The target is an Hpt domain-containing protein from Erythrobacteraceae, of which the sequence studied here may represent a single domain. The binder is a nanobody (VHH), and residues are numbered sequentially along each chain, not by an antibody scheme. All structures, and all effects on binding inferred from them, are computed rather than measured.

Target sequence: MRMLPRSLDTALATAVGPDPALHRELRDALLESVERQVDLLRQARGDAHWYTVSARIRGLAVSFMDEDLTTVADAALLSAPGEPVVIDELTRWIEQTREEPIPG

Starting nanobody: QVQLQESGGGLVQAGGSLRLSCAASGTTFSGDSYGWYRQAPGKERELVAGILLGGKTLYADSVKSRFTISRDNAKNTVYLQMNSLKPEDTAVYYCAAIDYTPTISRYWGQGTQVTVSS

Predicted complex (target, then binder):
């Protein structure tokens, strides 16, 4: 039984069509951007820095219509700096996104 | 502007229960996420429970299975049901809201004291 596609894959296919190379390029750009922001979250020592980076991640998630990432970013916005659950969830999102089969 | 008013705090014996309420105004309540936080003397403020857009809930490990966050959109109120209270739960409890429009903003209540005696 095939796994259902993630909301990101569906959103990208809707926005840019079924071109696998373009889809892959956009997914990789989102992934790279999120990885940079998660590194900043791991280093954040103050509430303001944590909140600002979390809001950036949410902005990325919404721009790419990634509902899963939006949900994790919303959890981050509610969390205190360094919250392990949030960091673990973001790391899991990165790993799942990197390992996802390329459509087409 | 979002205004949050907590209530329901007080003194309770270990093993007892309390229900905290957070009444929200100045917002379209159903479009926000909410969290309950606590700060004990000498400690950092920590998230206890959260309820996100779409209804997903989050809990700190220390309160999982004992505390339940919920919301009532008709009353514009978020609740924290706290069962099996321990002296370690003694803290000031704060409600927070994340409002997403036009820009992401976080708002805090003034807090309500919960004291659990042994």
């Amino acid at each position: 039984m095939r796994m259902l596609p993630r909301s990101l894959d569906t959103a990208l296919a809707t926005a840019v069509g079924p071109d696998p190379a373009l889809h892959r390029e956009l997914r990789d750009a989102l992934l790279e951007s999120v990885e940079r922001q998660v590194d900043l979250l791991r280093q954040a020592r103050g509430d303001a820095h944590w909140y600002t980076v979390s809001a950036r991640i949410r902005g990325l998630a919404v721009s790419f219509m990634d509902e899963d990432l939006t949900t994790v970013a919303d959890a981050a916005l509610l969390s205190a700096p360094g919250e392990p659950v949030v960091i673990d969830e973001l790391t899991r999102w990165i790993e799942q996104t990197r390992e996802e089969p390329i459509p087409g | 502007q979002v205004q949050l008013q907590e209530s329901g705090g007080g003194l309770v014996q270990a093993g007892g229960s309390l229900r905290l309420s957070c009444a929200a105004s100045g917002t379209t309540f159903s479009g926000d996420s909410y969290g309950w936080y606590r700060q004990a003397p000498g400690k950092e403020r920590e998230l206890v429970a959260g309820i996100l857009l779409g209804g997903k809930t989050l809990y700190a490990d220390s309160v999982k299975s004992r505390f339940t966050i919920s919301r009532d959109n008709a009353k514009n109120t978020v609740y924290l049901q706290m069962n099996s209270l321990k002296p370690e739960d003694t803290a000031v409890y704060y409600c927070a809201a994340i409002d997403y429009t036009p820009t992401i903003s976080r708002y805090w209540g003034q807090g309500t004291q919960v004291t659990v005696s042994s």

The site is largely helical, comprising target residues D47, Y51, A55, R58, T71, D74, A75, L77, L78 and E89, with S79 in a loop. In the starting complex, the nanobody's framework residues Y37 and L47 lie against target L78, and Y37 also hydrogen-bonds to its backbone. From CDR2, L52 meets target T71, D74 and A75, while L58 rests on A75. From CDR3, I98 covers target L77 and L78, Y100 engages R58 and D74, and positions 104 to 106 run alongside Y51.

Mutations are always in the nanobody. Each mutant is built from, and compared with, the working design, meaning the best design up to that point.

## Mutant 1: I51K

I51K replaces a CDR2 isoleucine that has no consistent contact with the target. Computed binding goes down, and the mutant cannot be placed reliably on the target. Lost contacts do not explain this. Position 51 usually faces a nanobody's core, where a charged lysine could unsettle the loop.

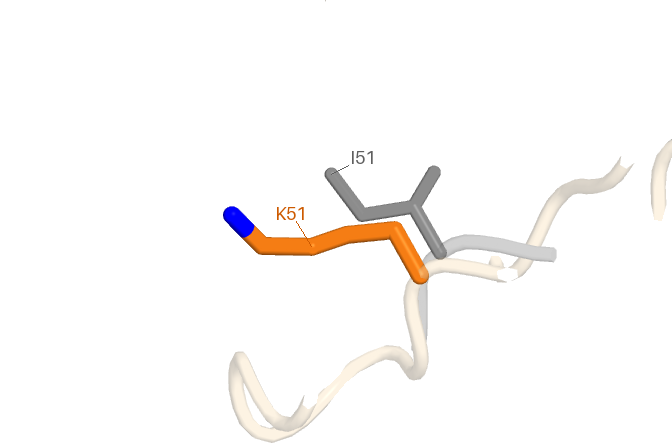
I51K, with no target residue near enough to draw; close-ups show the old side chain in gray, the new in orange and target residues in blue. Each close-up shows one of several predicted models, with close polar atoms joined by dashes; the text follows the consensus of the predictions, so the two can differ.

## Mutant 2: G54N

G54N adds a side chain at a CDR2 glycine that makes no lasting target contact. Computed binding goes up sharply, and the mutant becomes the working design. N54 hydrogen-bonds to target T71. An amide can either donate to or accept from a threonine hydroxyl, and this added polar anchor probably accounts for the gain.

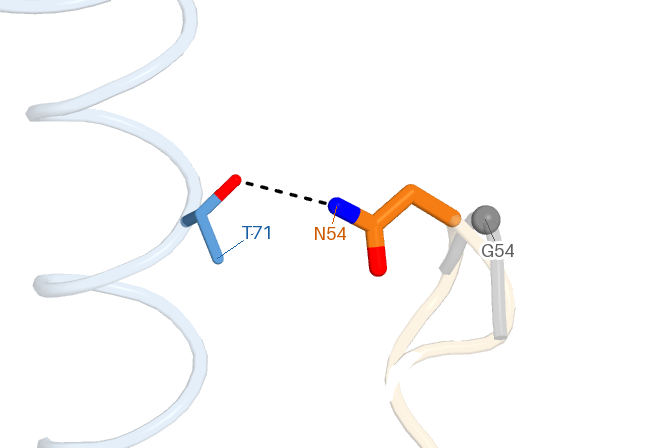
G54N beside target T71.

## Mutant 3: Y100N

Y100N alters the CDR3 tyrosine that lies against target R58 and D74 and hydrogen-bonds to D74. The mutant comes out far behind in the prediction, with no dependable binding mode. Tyrosine offers a flat ring to the arginine and a far-reaching hydroxyl to the aspartate. Asparagine, though polar, is probably too short to do either job.

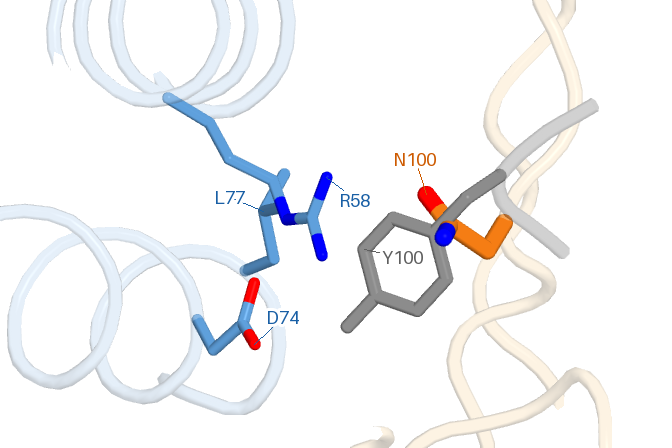
Y100N with target R58, D74 and L77.

## Mutant 4: S33G, G35K, I104E

S33G and G35K change CDR1 residues that only graze target L78. I104E changes a residue that sits against target Y51, A55, R58 and L77 and hydrogen-bonds to Y51 through the backbone. Computed binding falls steeply, and the model settles on no arrangement. New charges beside L78 and the mostly nonpolar surface beneath I104 may be costly to bury, although the mutations cannot be judged separately.

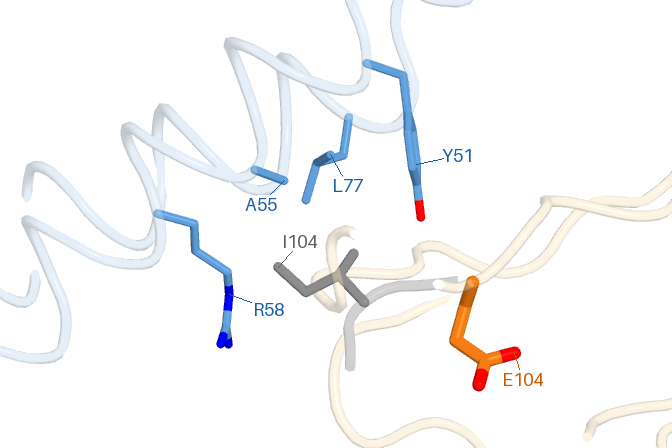
I104E, placed on the working design's pose, with target Y51, A55, R58 and L77.

## Mutant 5: L52V, L58M, I104G

L52V shortens the leucine on target D74 and A75, L58M exchanges the one on A75, and I104G removes the side chain on Y51, A55, R58 and L77. In the prediction, this combination finishes well behind.

V52 touches target T71 and D74, M58 reaches A75 and L78, and the nanobody's S33 gains a hydrogen bond to D74. However, G104 holds no steady contact, Y100 leaves D74, and S105 loses its backbone hydrogen bond to Y51. The gains apparently fail to offset a loosened CDR3.

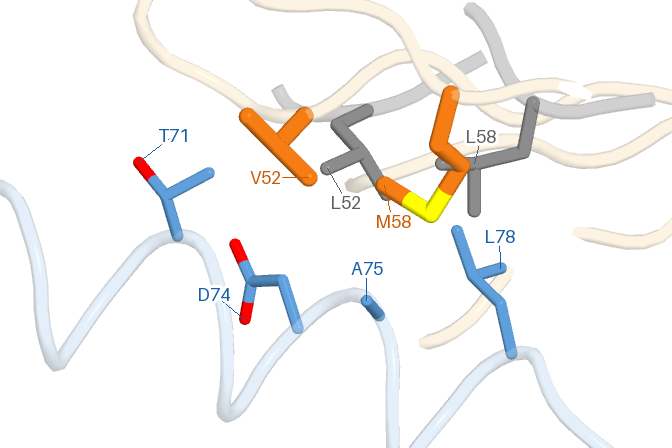
L52V and L58M with target T71, D74, A75 and L78.

## Mutant 6: L53F, R106I

L53F enlarges a residue that brushes target R58 and D74. R106I replaces an arginine that forms a salt bridge with target D47, lies on Y51 and makes a backbone hydrogen bond to it. Computed binding goes down heavily, leaving the complex poorly defined. Isoleucine cannot pair with D47, which is a plausible cause, but the phenylalanine may contribute.

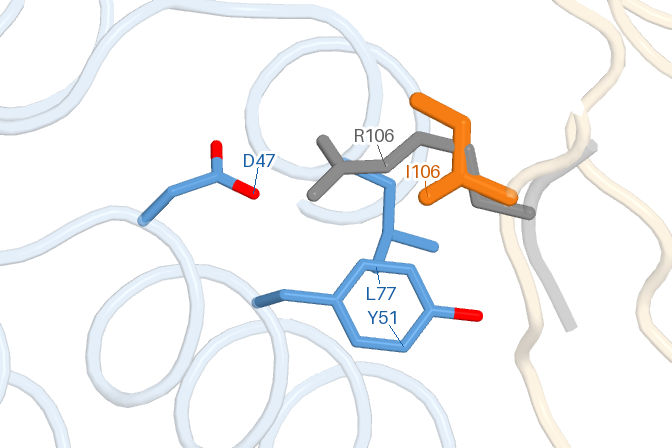
R106I, set on the working design's pose, with target D47, Y51 and L77.

## Mutant 7: G35R, L52I

G35R changes the glycine at the edge of target L78, and L52I shifts the branch point of the side chain on D74 and A75. The pair comes out far behind, without a credible predicted pose. As with lysine earlier, a long charged residue at 35 may crowd L78, although an effect of I52 cannot be excluded.

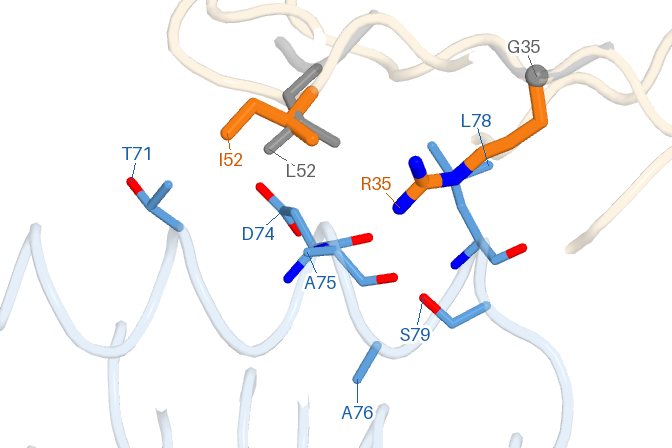
L52I and G35R, overlaid on the working design's pose, with target residues including D74, A75 and L78.

## Mutant 8: Y100I, I104Y, R106W

Y100I, I104Y and R106W replace the CDR3 residues that respectively engage target R58 and D74, cover Y51, A55, R58 and L77, and pair with D47. There is a large drop in computed binding, and no trustworthy pose emerges. The new side chains at 100 and 106 cannot reproduce the bonds to the target's aspartates, and extra bulk probably does not compensate.

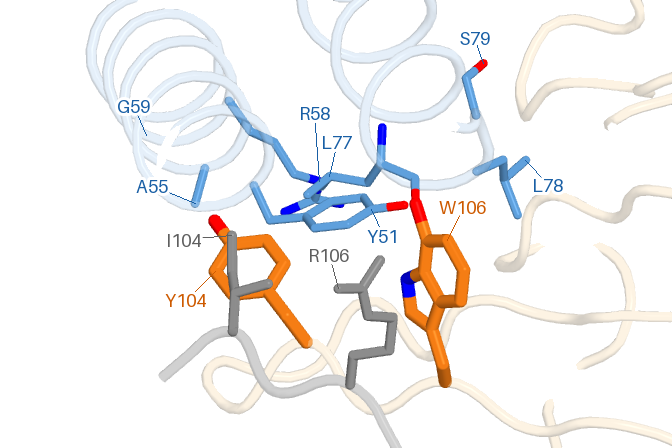
I104Y and R106W with target residues including Y51, A55, R58 and L77.

## Mutant 9: G50L, I51L, S105Y

G50L and I51L alter CDR2 residues now just within reach of target L78, while S105Y alters a residue with a backbone hydrogen bond to Y51. Computed binding goes down substantially, and the nanobody's placement becomes uncertain. Glycine at 50 may leave room that L78 needs, but this mutant does not isolate that effect.

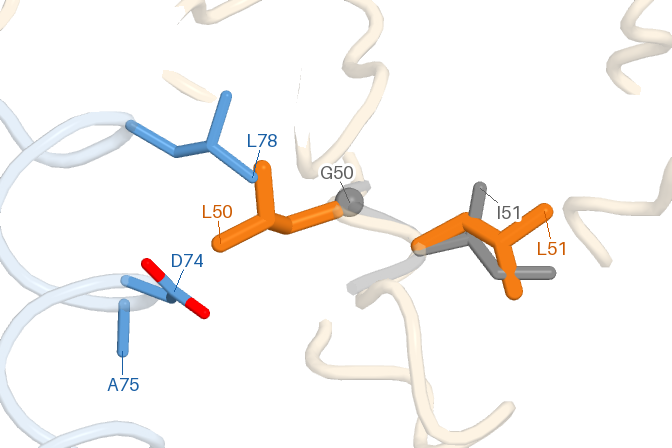
G50L and I51L, placed on the working design's pose, with target D74, A75 and L78.

## Mutant 10: D32N, D99E

D32N removes a charge in CDR1 and D99E lengthens an acidic side chain in CDR3; neither original residue touches the target consistently. The mutant comes out ahead in the prediction, and both mutations are carried forward. The new residues also stay off the target, so contacts offer no explanation. An indirect effect on loop shape or charge is possible.

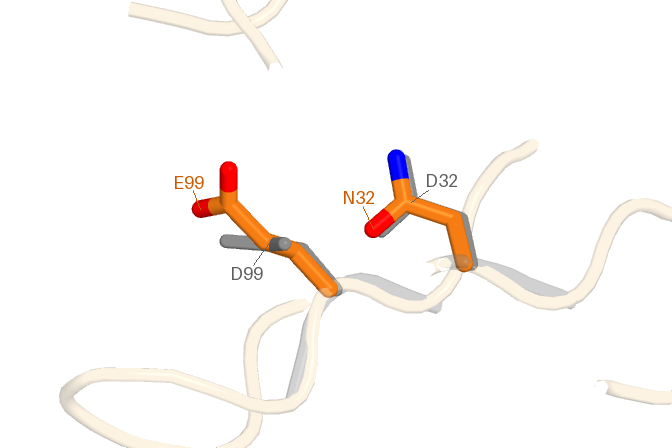
D32N and D99E, with no target residue close enough to draw.

## Mutant 11: L52F, Y100L, S105I

L52F, Y100L and S105I change the residues that meet target D74 and A75, R58 and D74, and Y51, respectively. Computed binding is much lower. The nanobody adopts a different pose, with F52 on target Y51, L78, S79 and A80, L100 on E83 and V85, and I105 out of regular contact. These new contacts seem to reflect displacement from a better-fitting arrangement.

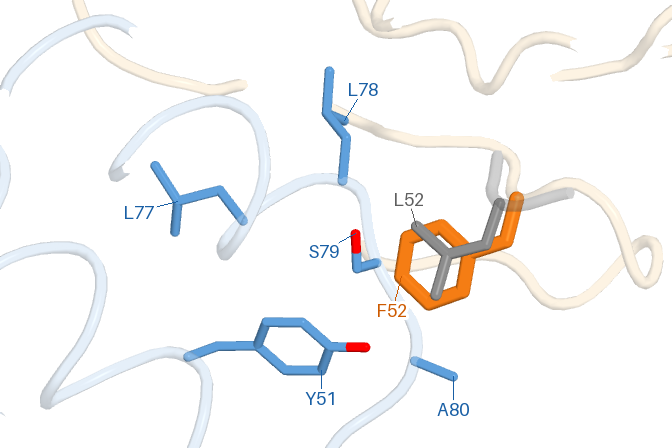
L52F with target Y51, L77, L78, S79 and A80, the earlier binder superposed on the mutant's pose.

## Mutant 12: L53V, T57L, S105D

L53V trims the residue skimming target R58 and D74, T57L changes one with no stable contact, and S105D changes the one whose backbone hydrogen-bonds to Y51. Computed binding goes up, and all three mutations enter the working design.

V53 only grazes target D74, L57 stays clear, and D105 makes just marginal contact with Y51. Elsewhere, I104 loses target L77 and R106 loses its backbone hydrogen bond to Y51. The contacts do not account for the gain, and no single mutation can be credited.

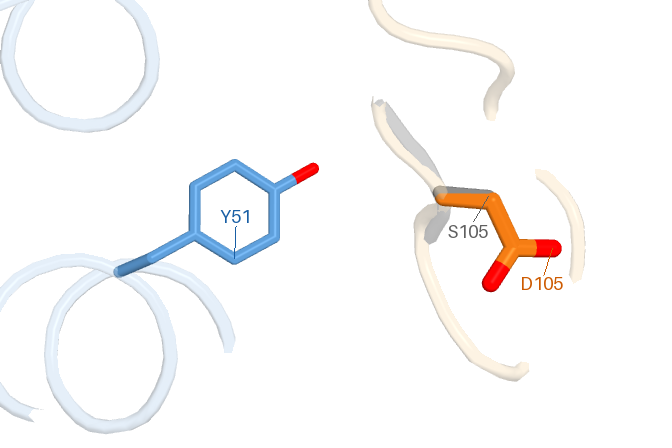
S105D beside target Y51.

## Mutant 13: I98V, Y100L, I104T

I98V shortens the side chain on target L77 and L78, Y100L replaces the ring on R58 and D74, and I104T alters the residue on A55 and R58 with its backbone bond to Y51. The prediction puts this mutant far behind.

V98 keeps both target leucines, and the nanobody's L52 picks up T71. L100, however, retains only R58, and T104 touches L77 in place of its former partners. Losing the hydrogen bonds to D74 and Y51, along with the packing at 104, probably does most of the damage.

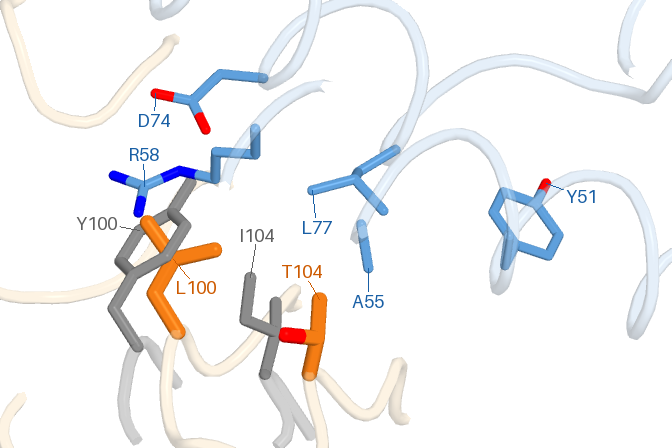
Y100L and I104T with target Y51, A55, R58, D74 and L77.

## Mutant 14: G50L, Y100L

G50L adds bulk at the margin of target L78, and Y100L again replaces the tyrosine engaging R58 and D74. Computed binding drops markedly, with no well-supported pose. Leucine cannot hydrogen-bond to D74, and crowding at position 50 may compound the loss.

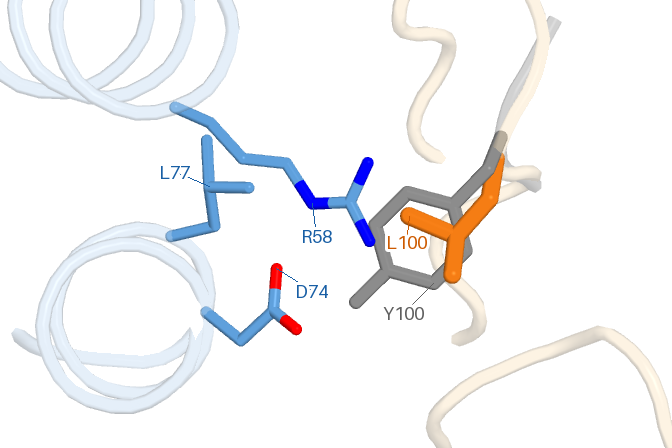
Y100L, set on the working design's pose, with target R58, D74 and L77.

## Mutant 15: N54K, E99D, D105T

N54K replaces the hydrogen-bond partner of target T71, E99D restores the original aspartate at a position away from the target, and D105T changes a residue lightly touching Y51. The mutant comes out well behind in the prediction.

K54 merely brushes target E67. T105 forms a backbone hydrogen bond to Y51, I104 regains packing on Y51 and L77, and the nanobody's K56 leans on T71. These additions apparently do not replace the hydrogen bond to T71, though the other two mutations may share responsibility.

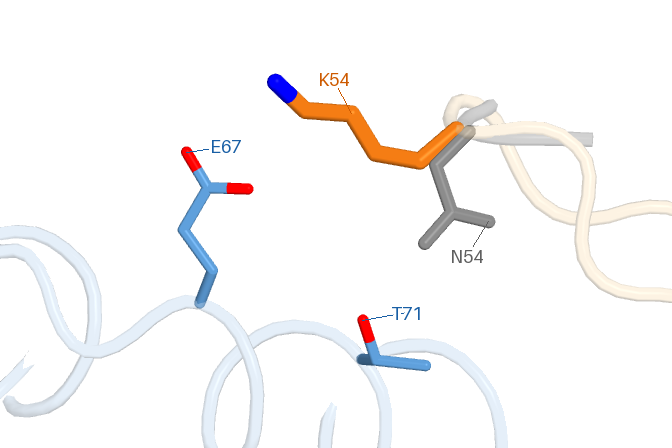
N54K with target E67 and T71.

## Mutant 16: R106M

R106M changes only the arginine that pairs with target D47 and lies on Y51. On its own, it sends computed binding far down and leaves the pose unresolved. Methionine keeps a long, flexible chain but lacks the charged tip, which suggests that the salt bridge is central to this position's role.

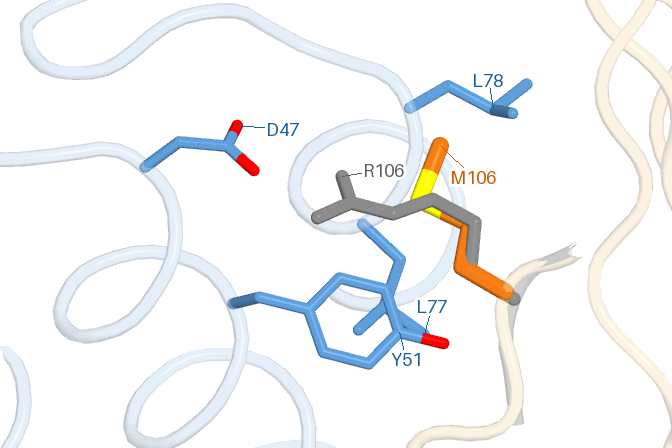
R106M, overlaid on the working design's pose, with target D47, Y51, L77 and L78.

## Mutant 17: L52Y

L52Y replaces the leucine that now rests on target D74, A75 and L78. The mutant trails by a wide margin in the prediction, and no convincing complex forms. A rigid ring probably fits poorly where leucine nestles against the helix. Since mutants with valine, isoleucine or phenylalanine here also lost, albeit with other changes, shape may matter as well as size.

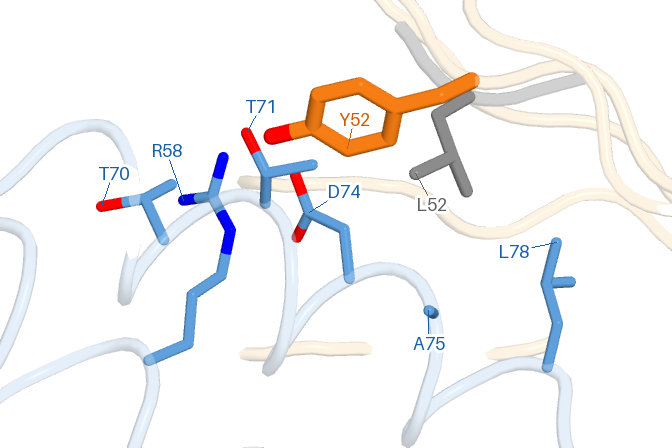
L52Y, placed on the working design's pose, with target residues including T71, D74, A75 and L78.

## Mutant 18: L52Y, Y100H, I104F

L52Y, at the contact with target D74, A75 and L78, is joined by Y100H at R58 and D74 and by I104F at Y51, A55 and R58. Computed binding again goes down greatly, and the pose is indeterminate. Because L52Y alone has this effect, little can be concluded about the other two mutations except that they do not rescue it.

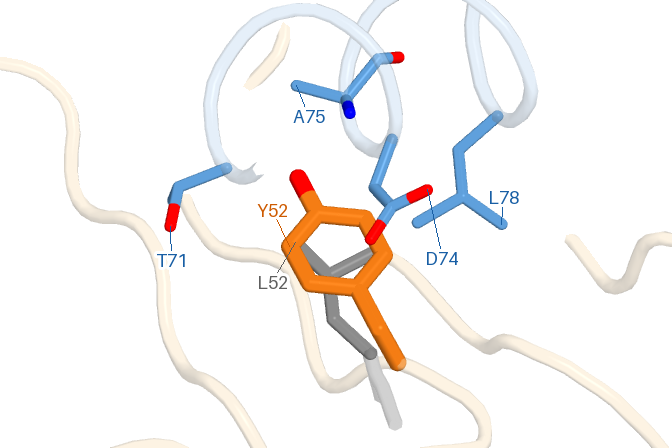
L52Y with target T71, D74, A75 and L78.

## Mutant 19: T28I, N54K, E99D

T28I and E99D change residues with no persistent target contact, while N54K replaces the asparagine bonded to target T71. The mutant comes out behind in the prediction, though less severely than mutant 15.

I28 and D99 stay off the target, and K54 again only grazes E67. I104 recovers packing on target Y51 and L77, and D105 gains a backbone hydrogen bond to Y51. Both lysine mutants therefore lose despite fuller contact with Y51. This supports a role for the bond to T71, with the caveat that both also carry E99D.

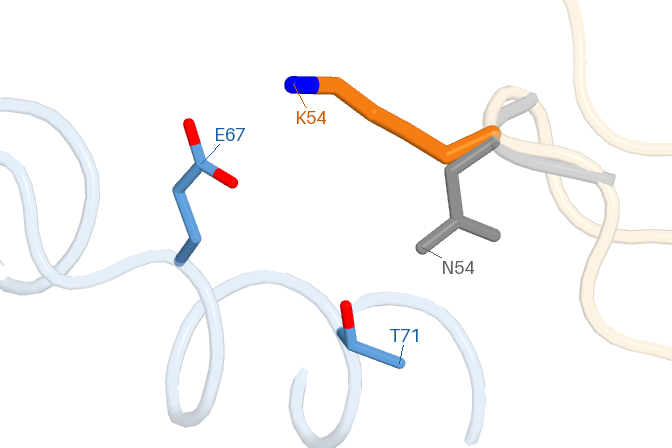
N54K near target E67 and T71.

## The resulting design and its interface

The best design overall is mutant 12, which carries D32N, L53V, G54N, T57L, D99E and S105D. Its computed binding is far above that of the starting nanobody, and its interface is predicted with confidence.

Final nanobody: QVQLQESGGGLVQAGGSLRLSCAASGTTFSGNSYGWYRQAPGKERELVAGILVNGKLLYADSVKSRFTISRDNAKNTVYLQMNSLKPEDTAVYYCAAIEYTPTIDRYWGQGTQVTVSS

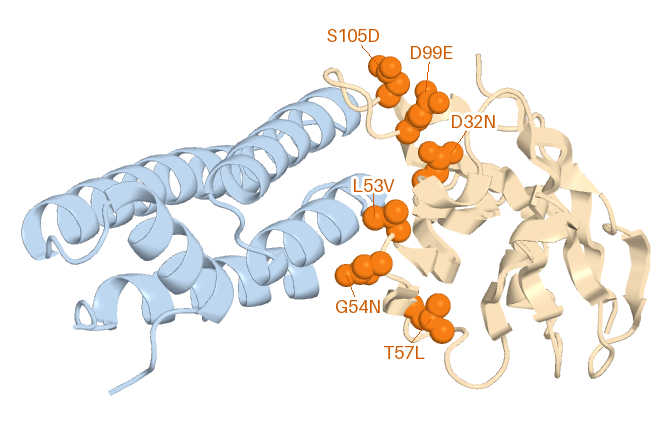
The whole final complex, with the target in pale blue, the nanobody in pale orange and side chains that differ from the start as orange spheres.

The predictions favor a nonpolar centre bordered by well-placed polar anchors. In the centre, the nanobody's Y37, L47, L52, L58 and I98 cover target A75, L77 and L78, with Y37 also bonding to the L78 backbone. Around it, single mutations support asparagine at 54 for target T71, tyrosine at 100 for R58 and D74, and arginine at 106 for D47 and Y51. Isoleucine is preferred at 104, where it packs on target A55 and R58 and makes a backbone hydrogen bond to Y51, although it was never changed alone.

The predictions disfavor lysine at 51, tyrosine at 52, and replacements that give up the polar anchors. Less certainly, they argue against large side chains at glycines 35 and 50 beside target L78, and against lysine at 54. They leave more freedom at peripheral positions such as 32, 53, 57, 99 and 105, where combined changes raise computed binding for reasons the contacts do not reveal.